Editing a nanobody against a cupin domain-containing protein

The target is a cupin domain-containing protein from an Actinomycetes bacterium.

Target sequence: MTSYRLVDAADFEGRRKPVARELGARAVKLNQFDSQPGQGGHEHDERESGQEEVYVALRGSGVLRVDGEEVPLEPGRYVLVEPEATRQVVAGPEGLSYAVVGAVVESGS

Starting nanobody, numbered sequentially along the chain: QVQLAESGGGLVQAGGSLRLSCAASGRTSSLVAMGWFRQAPGKERDFVAGILVGSTLRYYADSVKGRFTITRDNYKNTLYLQMDSLKPEDTAVYYCKGYRVINPDGDTDDVWGQGTLVTVSS

Co-folded model of the target and the binder:
């Protein structure tokens, strides 16, 4: 019995790596995505889940579109997106590896 | 299908300028990103500059920032690379590359031009 669990990105196959799910996290969501150049994720929001999300570039570069505005994504930049905002990530010309960390926003914050 | 054709390479003295062109033809509406890569003798192809179609963002390798400018003419479906303050280290074959959508899931694949040689003499 241990007080921690781990996975490596190499343990996953495919573009989407459901890291928090594989770890068995109960409160925090975390997915890693390894996108080909020009590849876009789905445009969506998190209204139904109520989750705020932080977008983090790990390698490469790209763009995060939020409600029609372009926000450059690159290592060292962190972007918080509110649940109701429509968002989409598109990988830049060299590809993009990024993570999305989410948690439910408590009412009255 | 998409075809890419580069032009504008040549011999230039250090400190000089060249403008490369990459004309895209065929199903160009499938292109989602374009860029320039270069390959010096005995080396891998290295990224130089790139764009995402429909974006105002421009991407540059650190070695060319401030000296090279990438632009695209949507009417002509032509990607340009303006190369200023050229150095002997910029000598390479320059390749235009496109990324095109190949299925509804948004997967992409590569399309390359034939290359155009740039030689910068000291």
């Amino acid at each position: 019995m241990t007080s921690y669990r781990l996975v490596d990105a190499a343990d996953f196959e495919g573009r989407r790596k459901p890291v928090a799910r594989e770890l068995g996290a109960r409160a925090v969501k975390l997915n890693q995505f390894d996108s080909q150049p020009g590849q876009g994720g789905h445009e969506h929001d998190e209204r139904e889940s109520g989750q705020e999300e932080v977008y983090v570039a790990l390698r490469g570069s790209g763009v995060l579109r939020v409600d029609g505005e372009e926000v450059p994504l690159e290592p060292g930049r962190y972007v918080l997106v509110e649940p109701e905002a429509t968002r989409q990530v598109v990988a830049g010309p060299e590809g993009l590896s990024y993570a999305v960390v989410g948690a439910v926003v408590e009412s009255g914050s | 299908q998409v075809q890419l054709a580069e032009s504008g390479g040549g011999l230039v003295q250090a400190g000089g300028s060249l403008r490369l062109s990459c004309a895209a033809s065929g199903r160009t509406s499938s292109l989602v990103a374009m860029g320039w890569f270069r390959q010096a003798p005995g080396k891998e192809r290295d990224f130089v500059a790139g764009i995402l179609v429909g974006s105002t963002l421009r991407y540059y390798a650190d070695s060319v920032k401030g000296r090279f400018t990438i632009t695209r003419d949507n009417y002509k479906n032509t990607l340009y690379l303006q190369m200023d303050s050229l150095k002997p280290e910029d000598t390479a074959v320059y390749y235009c590359k496109g990324y095109r959508v190949i299925n509804p899931d948004g997967d992409t694949d590569d399309v390359w031009g034939q290359g155009t040689l740039v030689t910068v003499s000291s």

All structures and binding changes here are computed predictions, not experimental observations.

1. Problem: What do S55R in the nanobody's CDR2 and D107H in its CDR3 do to the starting design? Solution: They are predicted to impair binding severely. Originally, S55 hydrogen-bonds to target E70 and D107 to target Q39. The variant cannot be placed reliably on the target, so the fate of those bonds is unknown. The starting design remains the incumbent, the best so far.

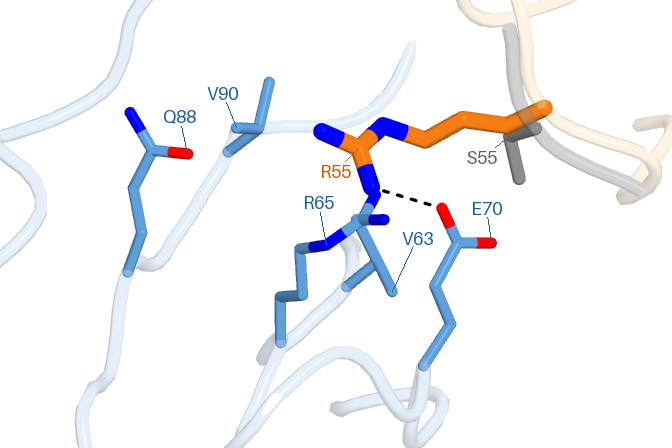
S55R near target V63, R65 and E70, with the old side chain gray, the new one orange and target residues blue. Dashes in these pictures mark polar contacts in a single prediction; the text goes by what most predictions agree on, which may be fewer bonds.

2. Problem: How does the incumbent respond to S55N and L57F, both in CDR2? Solution: Predicted affinity falls sharply, and neither edit is kept. The incumbent's L57 rests against target V63 and P72, near the bond from S55 to target E70. Larger side chains may crowd this patch, but no dependable structure emerges to confirm it.

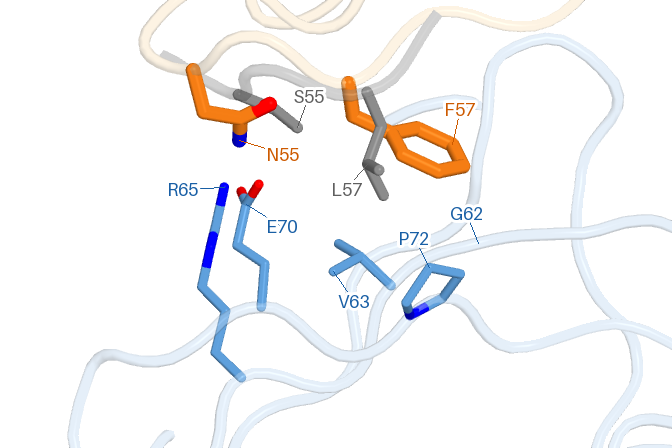
S55N and L57F near target V63, E70 and P72, with the variant overlaid on the earlier design's pose.

3. Problem: What follows from G54S and S55Y, neighbours in CDR2? Solution: The modelled interaction gets stronger, and this variant becomes the incumbent. G54 only grazed the target, whereas S54 makes a backbone hydrogen bond to target R65. Y55 trades serine's bond for packing across target V63, R65, E70 and V90, while T56 and L57 gain contact with target E70. The ring may suit these valines and the carbon stems of the charged residues, though the credit cannot be divided between the edits.

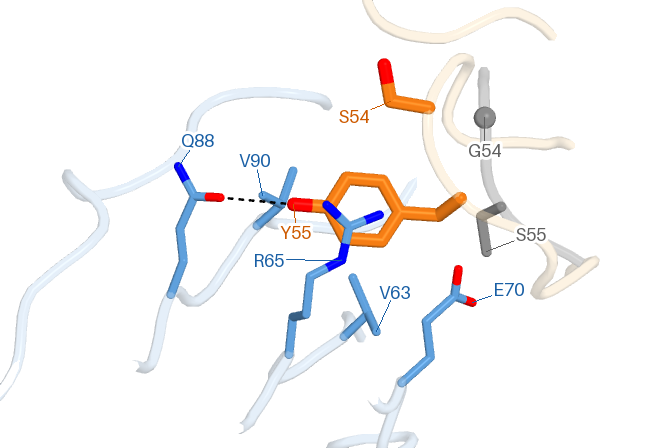
G54S and S55Y near target V63, R65, E70 and V90.

4. Problem: What happens with A33V in CDR1 and Y55T in CDR2? Solution: The pair is predicted to impair binding, so the incumbent stays. V33 reaches target P93, where alanine only brushed target G38. However, T55 retains just target E70 from tyrosine's broad footprint, and L52 shifts from target V90 and A91 to V63. The lost packing may outweigh the gain in this setting.

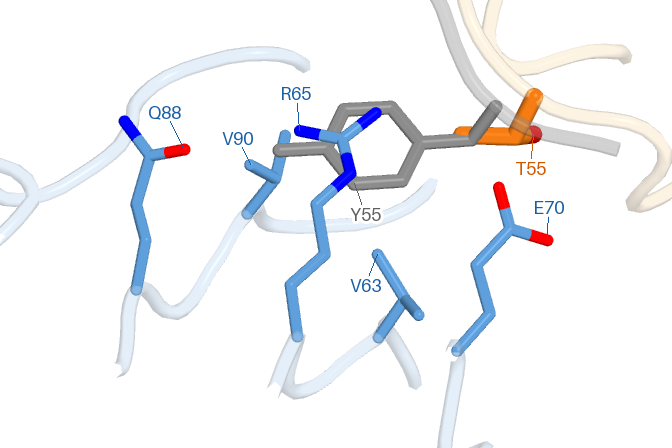
Y55T near target V63, R65, E70 and V90.

5. Problem: How does A33V fare alongside the CDR2 edits L52I and S54D? Solution: Predicted affinity rises, and all three edits enter the incumbent. V33 now lies against target P37 and P93, a nonpolar match for the proline rings. I52 keeps leucine's contacts with target V90 and G92 and exchanges A91 for V63. D54 loses the backbone bond to target R65, and Y99 loses its bond to the backbone of target P93. Better hydrophobic fit plausibly compensates.

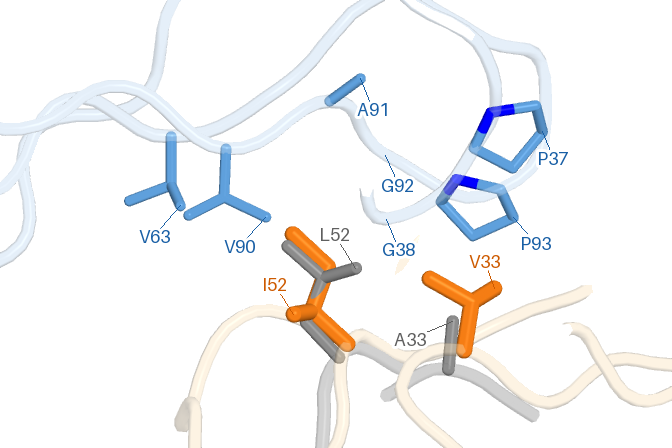
A33V and L52I near target P37, V63, V90 and P93.

6. Problem: What is the effect of L57Y in CDR2 with G106N in CDR3? Solution: The modelled interaction gets weaker, and the incumbent stands. Y57 still meets target P72 but gives up leucine's packing on target V63 and its backbone bond to target E70. N106, like glycine, stays at the fringe of target Q39. The losses suggest that a large ring fits poorly at 57.

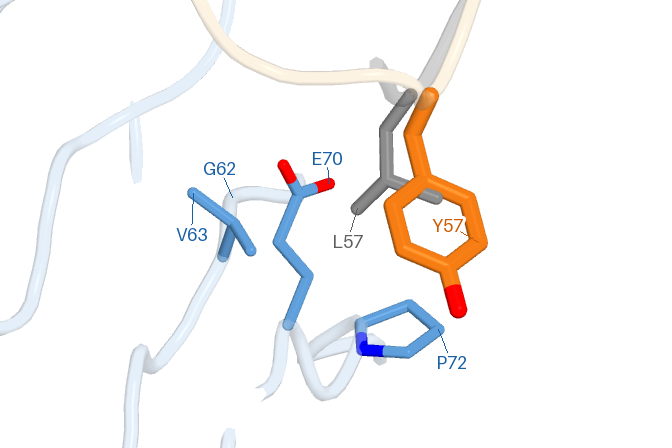
L57Y near target V63, E70 and P72.

7. Problem: What comes of G50R in CDR2 and T108W in CDR3? Solution: A large fall in predicted affinity rules the pair out. In the incumbent, G50 sits at the edge of target P93, and T108 hydrogen-bonds with target Q36 and the backbone of P37. Both replacements add considerable bulk that may not fit, although the variant's position is too uncertain to show a clash.

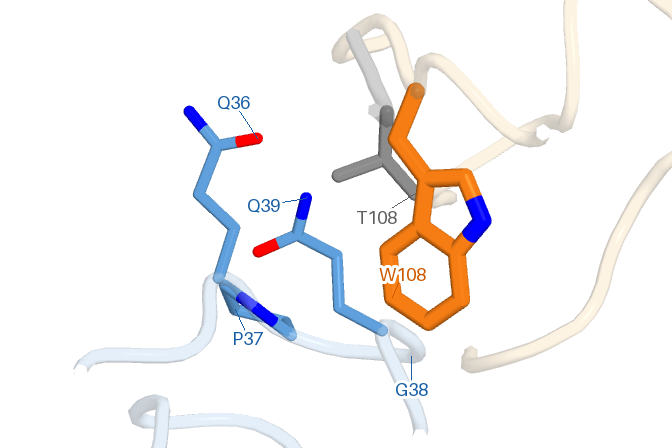
T108W near target Q36, P37 and Q39, with the variant overlaid on the earlier design's pose.

8. Problem: How do I52Y in CDR2 and T108I in CDR3 compare with the incumbent? Solution: They are predicted to impair binding greatly and are discarded. I52 nestles against target V63, V90 and G92, where tyrosine may be too large. Isoleucine at 108 lacks threonine's hydrogen-bonding hydroxyl. With no trustworthy complex, both explanations remain inferences.

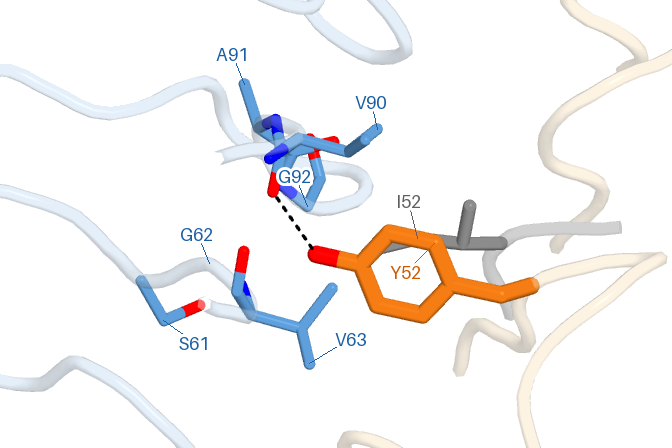
I52Y near target V63, V90 and G92.

9. Problem: What if I52Y is paired with Y55R instead? Solution: The modelled interaction becomes much weaker, leaving the incumbent in place. Both I52 and Y55 normally touch target V63, so the edits alter the same patch. Arginine could pair with target E70 but could also be repelled by target R65. No reliable binding geometry is found to settle this.

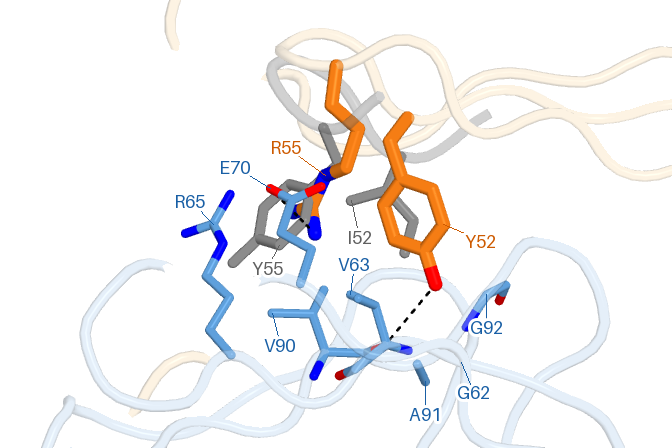
I52Y and Y55R near target V63, R65, E70 and V90.

10. Problem: What do V33I in CDR1 and G50S and T56V in CDR2 do together? Solution: Predicted affinity falls steeply, and none is retained. The variant has no credible placement. V33I and G50S both add volume near target P93. T56V preserves threonine's shape but removes the hydroxyl that bonds to target E70, perhaps leaving that carboxylate short of a partner.

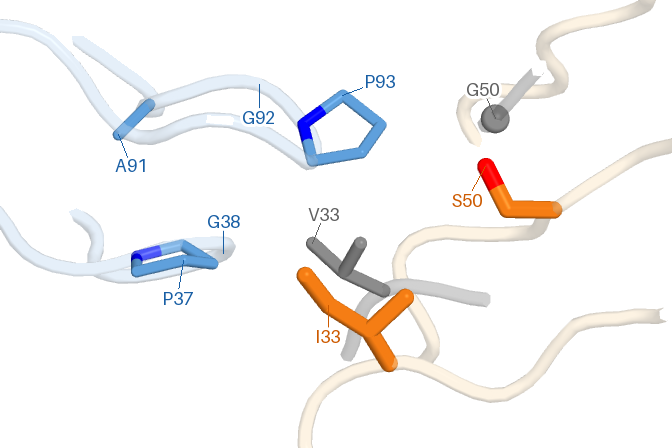
V33I and G50S near target P37, G92 and P93.

11. Problem: What results from the reversions I52L and Y55S, combined with G106N? Solution: The set is predicted to impair binding and is dropped. L52 touches the same target residues as isoleucine. S55 regains its bond to target E70, N106 makes a backbone bond to target Q39, and D54 forms a salt bridge with target R65. These gains apparently fail to offset the loss of Y55's packing, T56's packing on target E70 and D107's bond to target Q39.

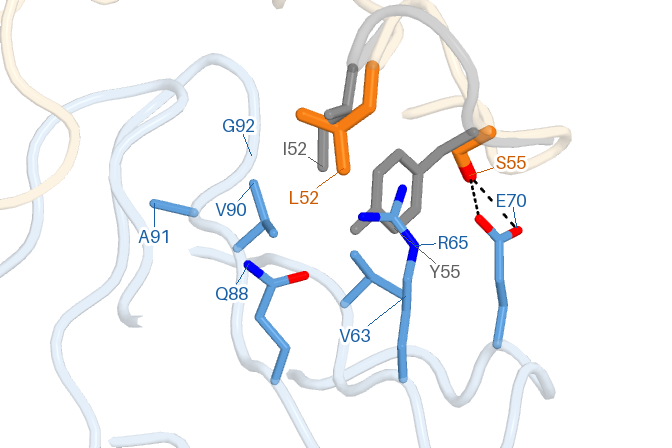
I52L and Y55S near target V63, R65, E70 and V90.

12. Problem: How does the incumbent take Y55F in CDR2 with T108D in CDR3? Solution: The modelled interaction gets weaker, so both edits are set aside. F55 preserves tyrosine's packing and adds target V90. D108 only skims target Q36, losing threonine's bonds to target Q36 and P37, while D107 releases target Q39. The contacts point to CDR3 as the likelier cause.

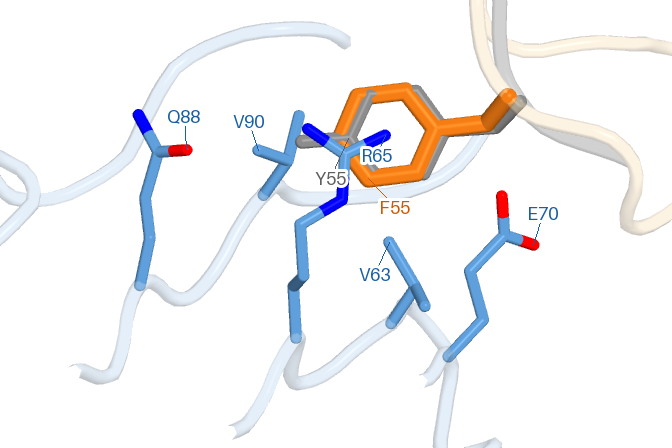
Y55F near target V63, R65, E70 and V90.

13. Problem: What happens when Y55T accompanies T108Q? Solution: They are predicted to improve binding, giving a new incumbent. T55 surrenders the ring's packing, but Q108 hydrogen-bonds to target Q36 and lies along Q39, replacing threonine's bonds. Although D107 loses target Q39, P104 now packs against target H42, D105 hydrogen-bonds to it, and I52 reaches target G62. Glutamine's long, neutral, polar side chain may help CDR3 settle, enough to make tyrosine at 55 dispensable, but neither edit is tested alone.

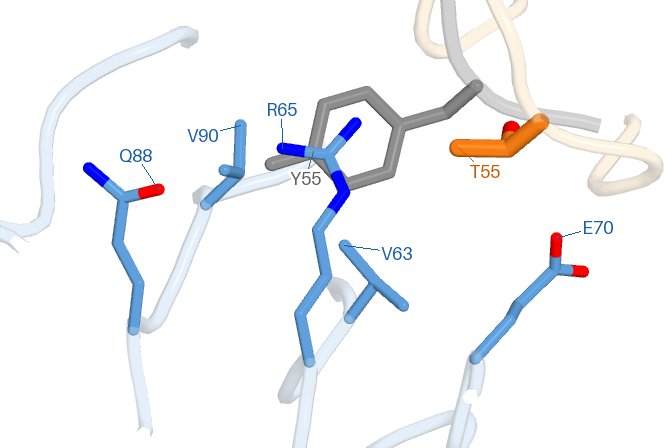
Y55T near target V63, R65, E70 and V90.

14. Problem: What do V33Y, L57N and P104T, one in each CDR, bring? Solution: Predicted affinity falls heavily, and the incumbent holds. Tyrosine adds bulk where V33 meets target P37 and P93, asparagine puts a polar group where L57 meets target V63 and P72, and threonine removes the proline ring beside target H42. Any could matter, since the complex cannot be modelled reliably.

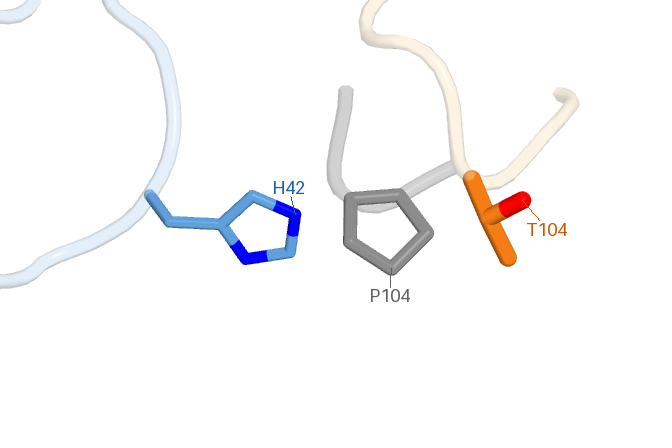
P104T near target H42, with the variant overlaid on the earlier design's pose.

15. Problem: How does the nanobody fare with V33F in CDR1 and I52M in CDR2? Solution: The modelled interaction gets far weaker, and the pair is rejected. Both edits stay hydrophobic but replace compact, branched residues, facing target P37 and P93 at 33 and target V63 and V90 at 52. Shape may matter as much as hydrophobicity, though no convincing arrangement is available to check.

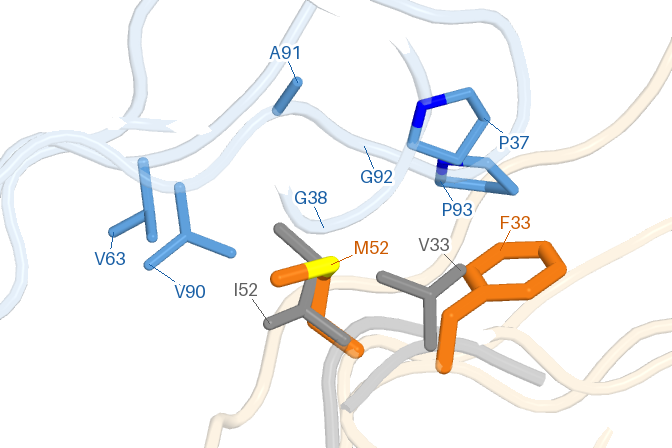
V33F and I52M near target P37, V63, V90 and P93, with the variant overlaid on the earlier design's pose.

16. Problem: What is the outcome of V33L in CDR1 with Y99L in CDR3? Solution: They are predicted to impair binding substantially and are not adopted. L33 adds target G38 and G92 to valine's contacts, but L99 scarcely reaches target P37, which tyrosine packed against. P104 and D105 also lose target H42, and G106 loses its backbone bond to target Q39. One or both edits seem to unseat CDR3.

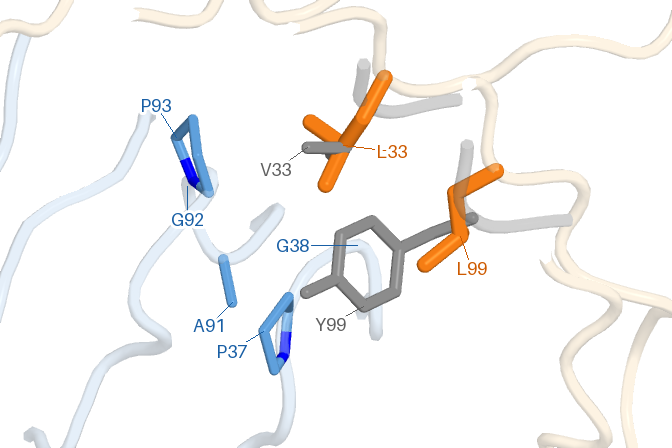
V33L and Y99L near target P37, G38, G92 and P93.

17. Problem: What does V33F do with the CDR2 edits T56I and L57V? Solution: Predicted affinity falls a long way, so nothing carries forward. The variant's placement is unresolved. Phenylalanine may crowd target P37 and P93, isoleucine cannot make T56's side-chain bond to target E70, and valine may be too short to span target V63 and P72 as L57 does.

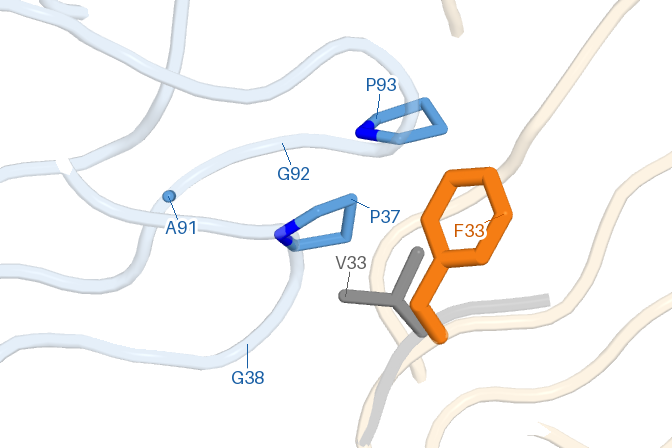
V33F near target P37, G38 and P93, with the variant overlaid on the earlier design's pose.

18. Problem: What follows from T55S in CDR2 and P104L in CDR3? Solution: The modelled interaction gets weaker, and the incumbent is kept. S55 bonds to target E70, which threonine only grazed, and D54 gains a salt bridge and backbone bond with target R65. Yet L104 hardly meets target H42, D105 loses its bond there, and I52 leaves target G62. Proline's rigidity may help hold CDR3 against the histidine.

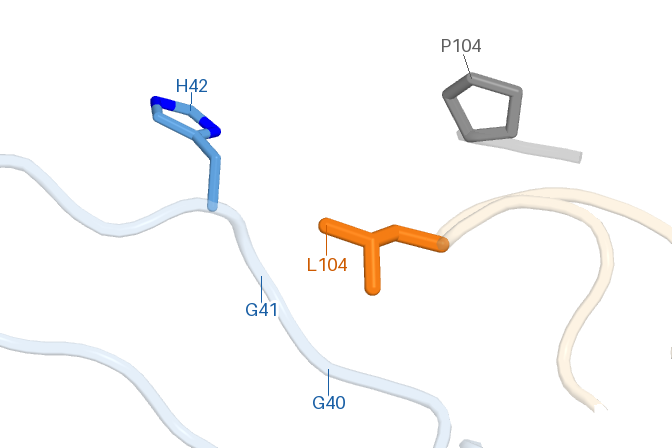
P104L near target G41 and H42, with the old binder overlaid on the new pose.

19. Problem: How do I52L in CDR2 and Y99E and D105S in CDR3 perform? Solution: They are predicted to impair binding severely, and the incumbent is unchanged. No dependable complex results. Leucine at 52 still packs on the target in earlier designs, so suspicion leans toward CDR3: glutamate replaces the ring against target P37 with a charge, and serine may not reach target H42 as D105 does.

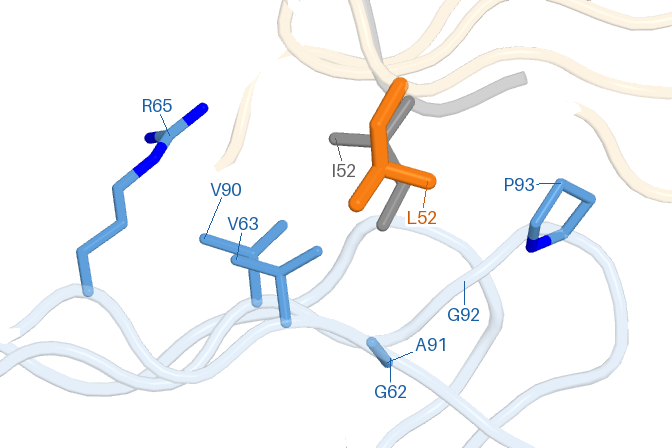
I52L near target G62, V63, V90 and G92.

The best design overall is variant 13, which carries A33V, L52I, G54D, S55T and T108Q. Its predicted affinity is far above the starting nanobody's, and its interface is modelled with confidence.

Final sequence: QVQLAESGGGLVQAGGSLRLSCAASGRTSSLVVMGWFRQAPGKERDFVAGIIVDTTLRYYADSVKGRFTITRDNYKNTLYLQMDSLKPEDTAVYYCKGYRVINPDGDQDDVWGQGTLVTVSS

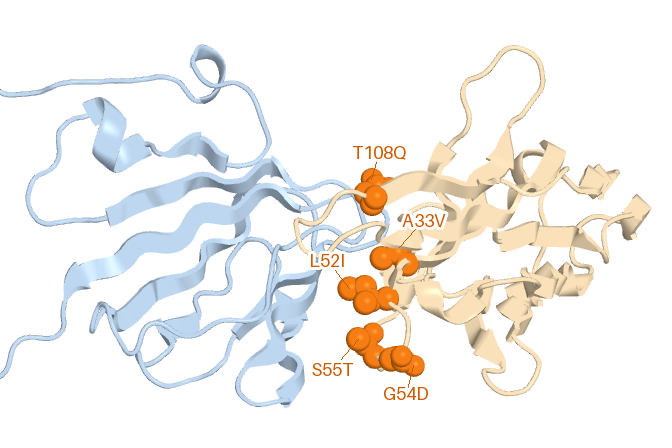
The whole final complex, with the target pale blue, the nanobody pale orange and side chains that differ from the start as orange spheres.

For this target, the predictions favor compact hydrophobic side chains at the centre of the nanobody's interface: V33 against target P37 and P93, I52 against target V63 and V90, and L57 against target V63 and P72. Aromatic residues surround them, with Y99 on target P37, Y59 on target S61 and P93, and framework F47 on target P93 and E94. V32 covers target G38.

They also favor well-placed polar partners: the T56 hydroxyl for target E70, the Y59 hydroxyl for the target G62 backbone, and Q108 for target Q36 and Q39. In CDR3, P104 and D105 engage target H42, while the G106 backbone bonds to target Q39. Position 55 depends on context, with tyrosine and threonine each appearing in an improved variant.

Because edits always come in groups, the cautions are inferences. The predictions argue against aromatic rings at 33, 52 and 57, arginine at 55, enlarging G50, removing the T56 hydroxyl, replacing Y99 or P104, and gaining a salt bridge to target R65 at the expense of packing elsewhere.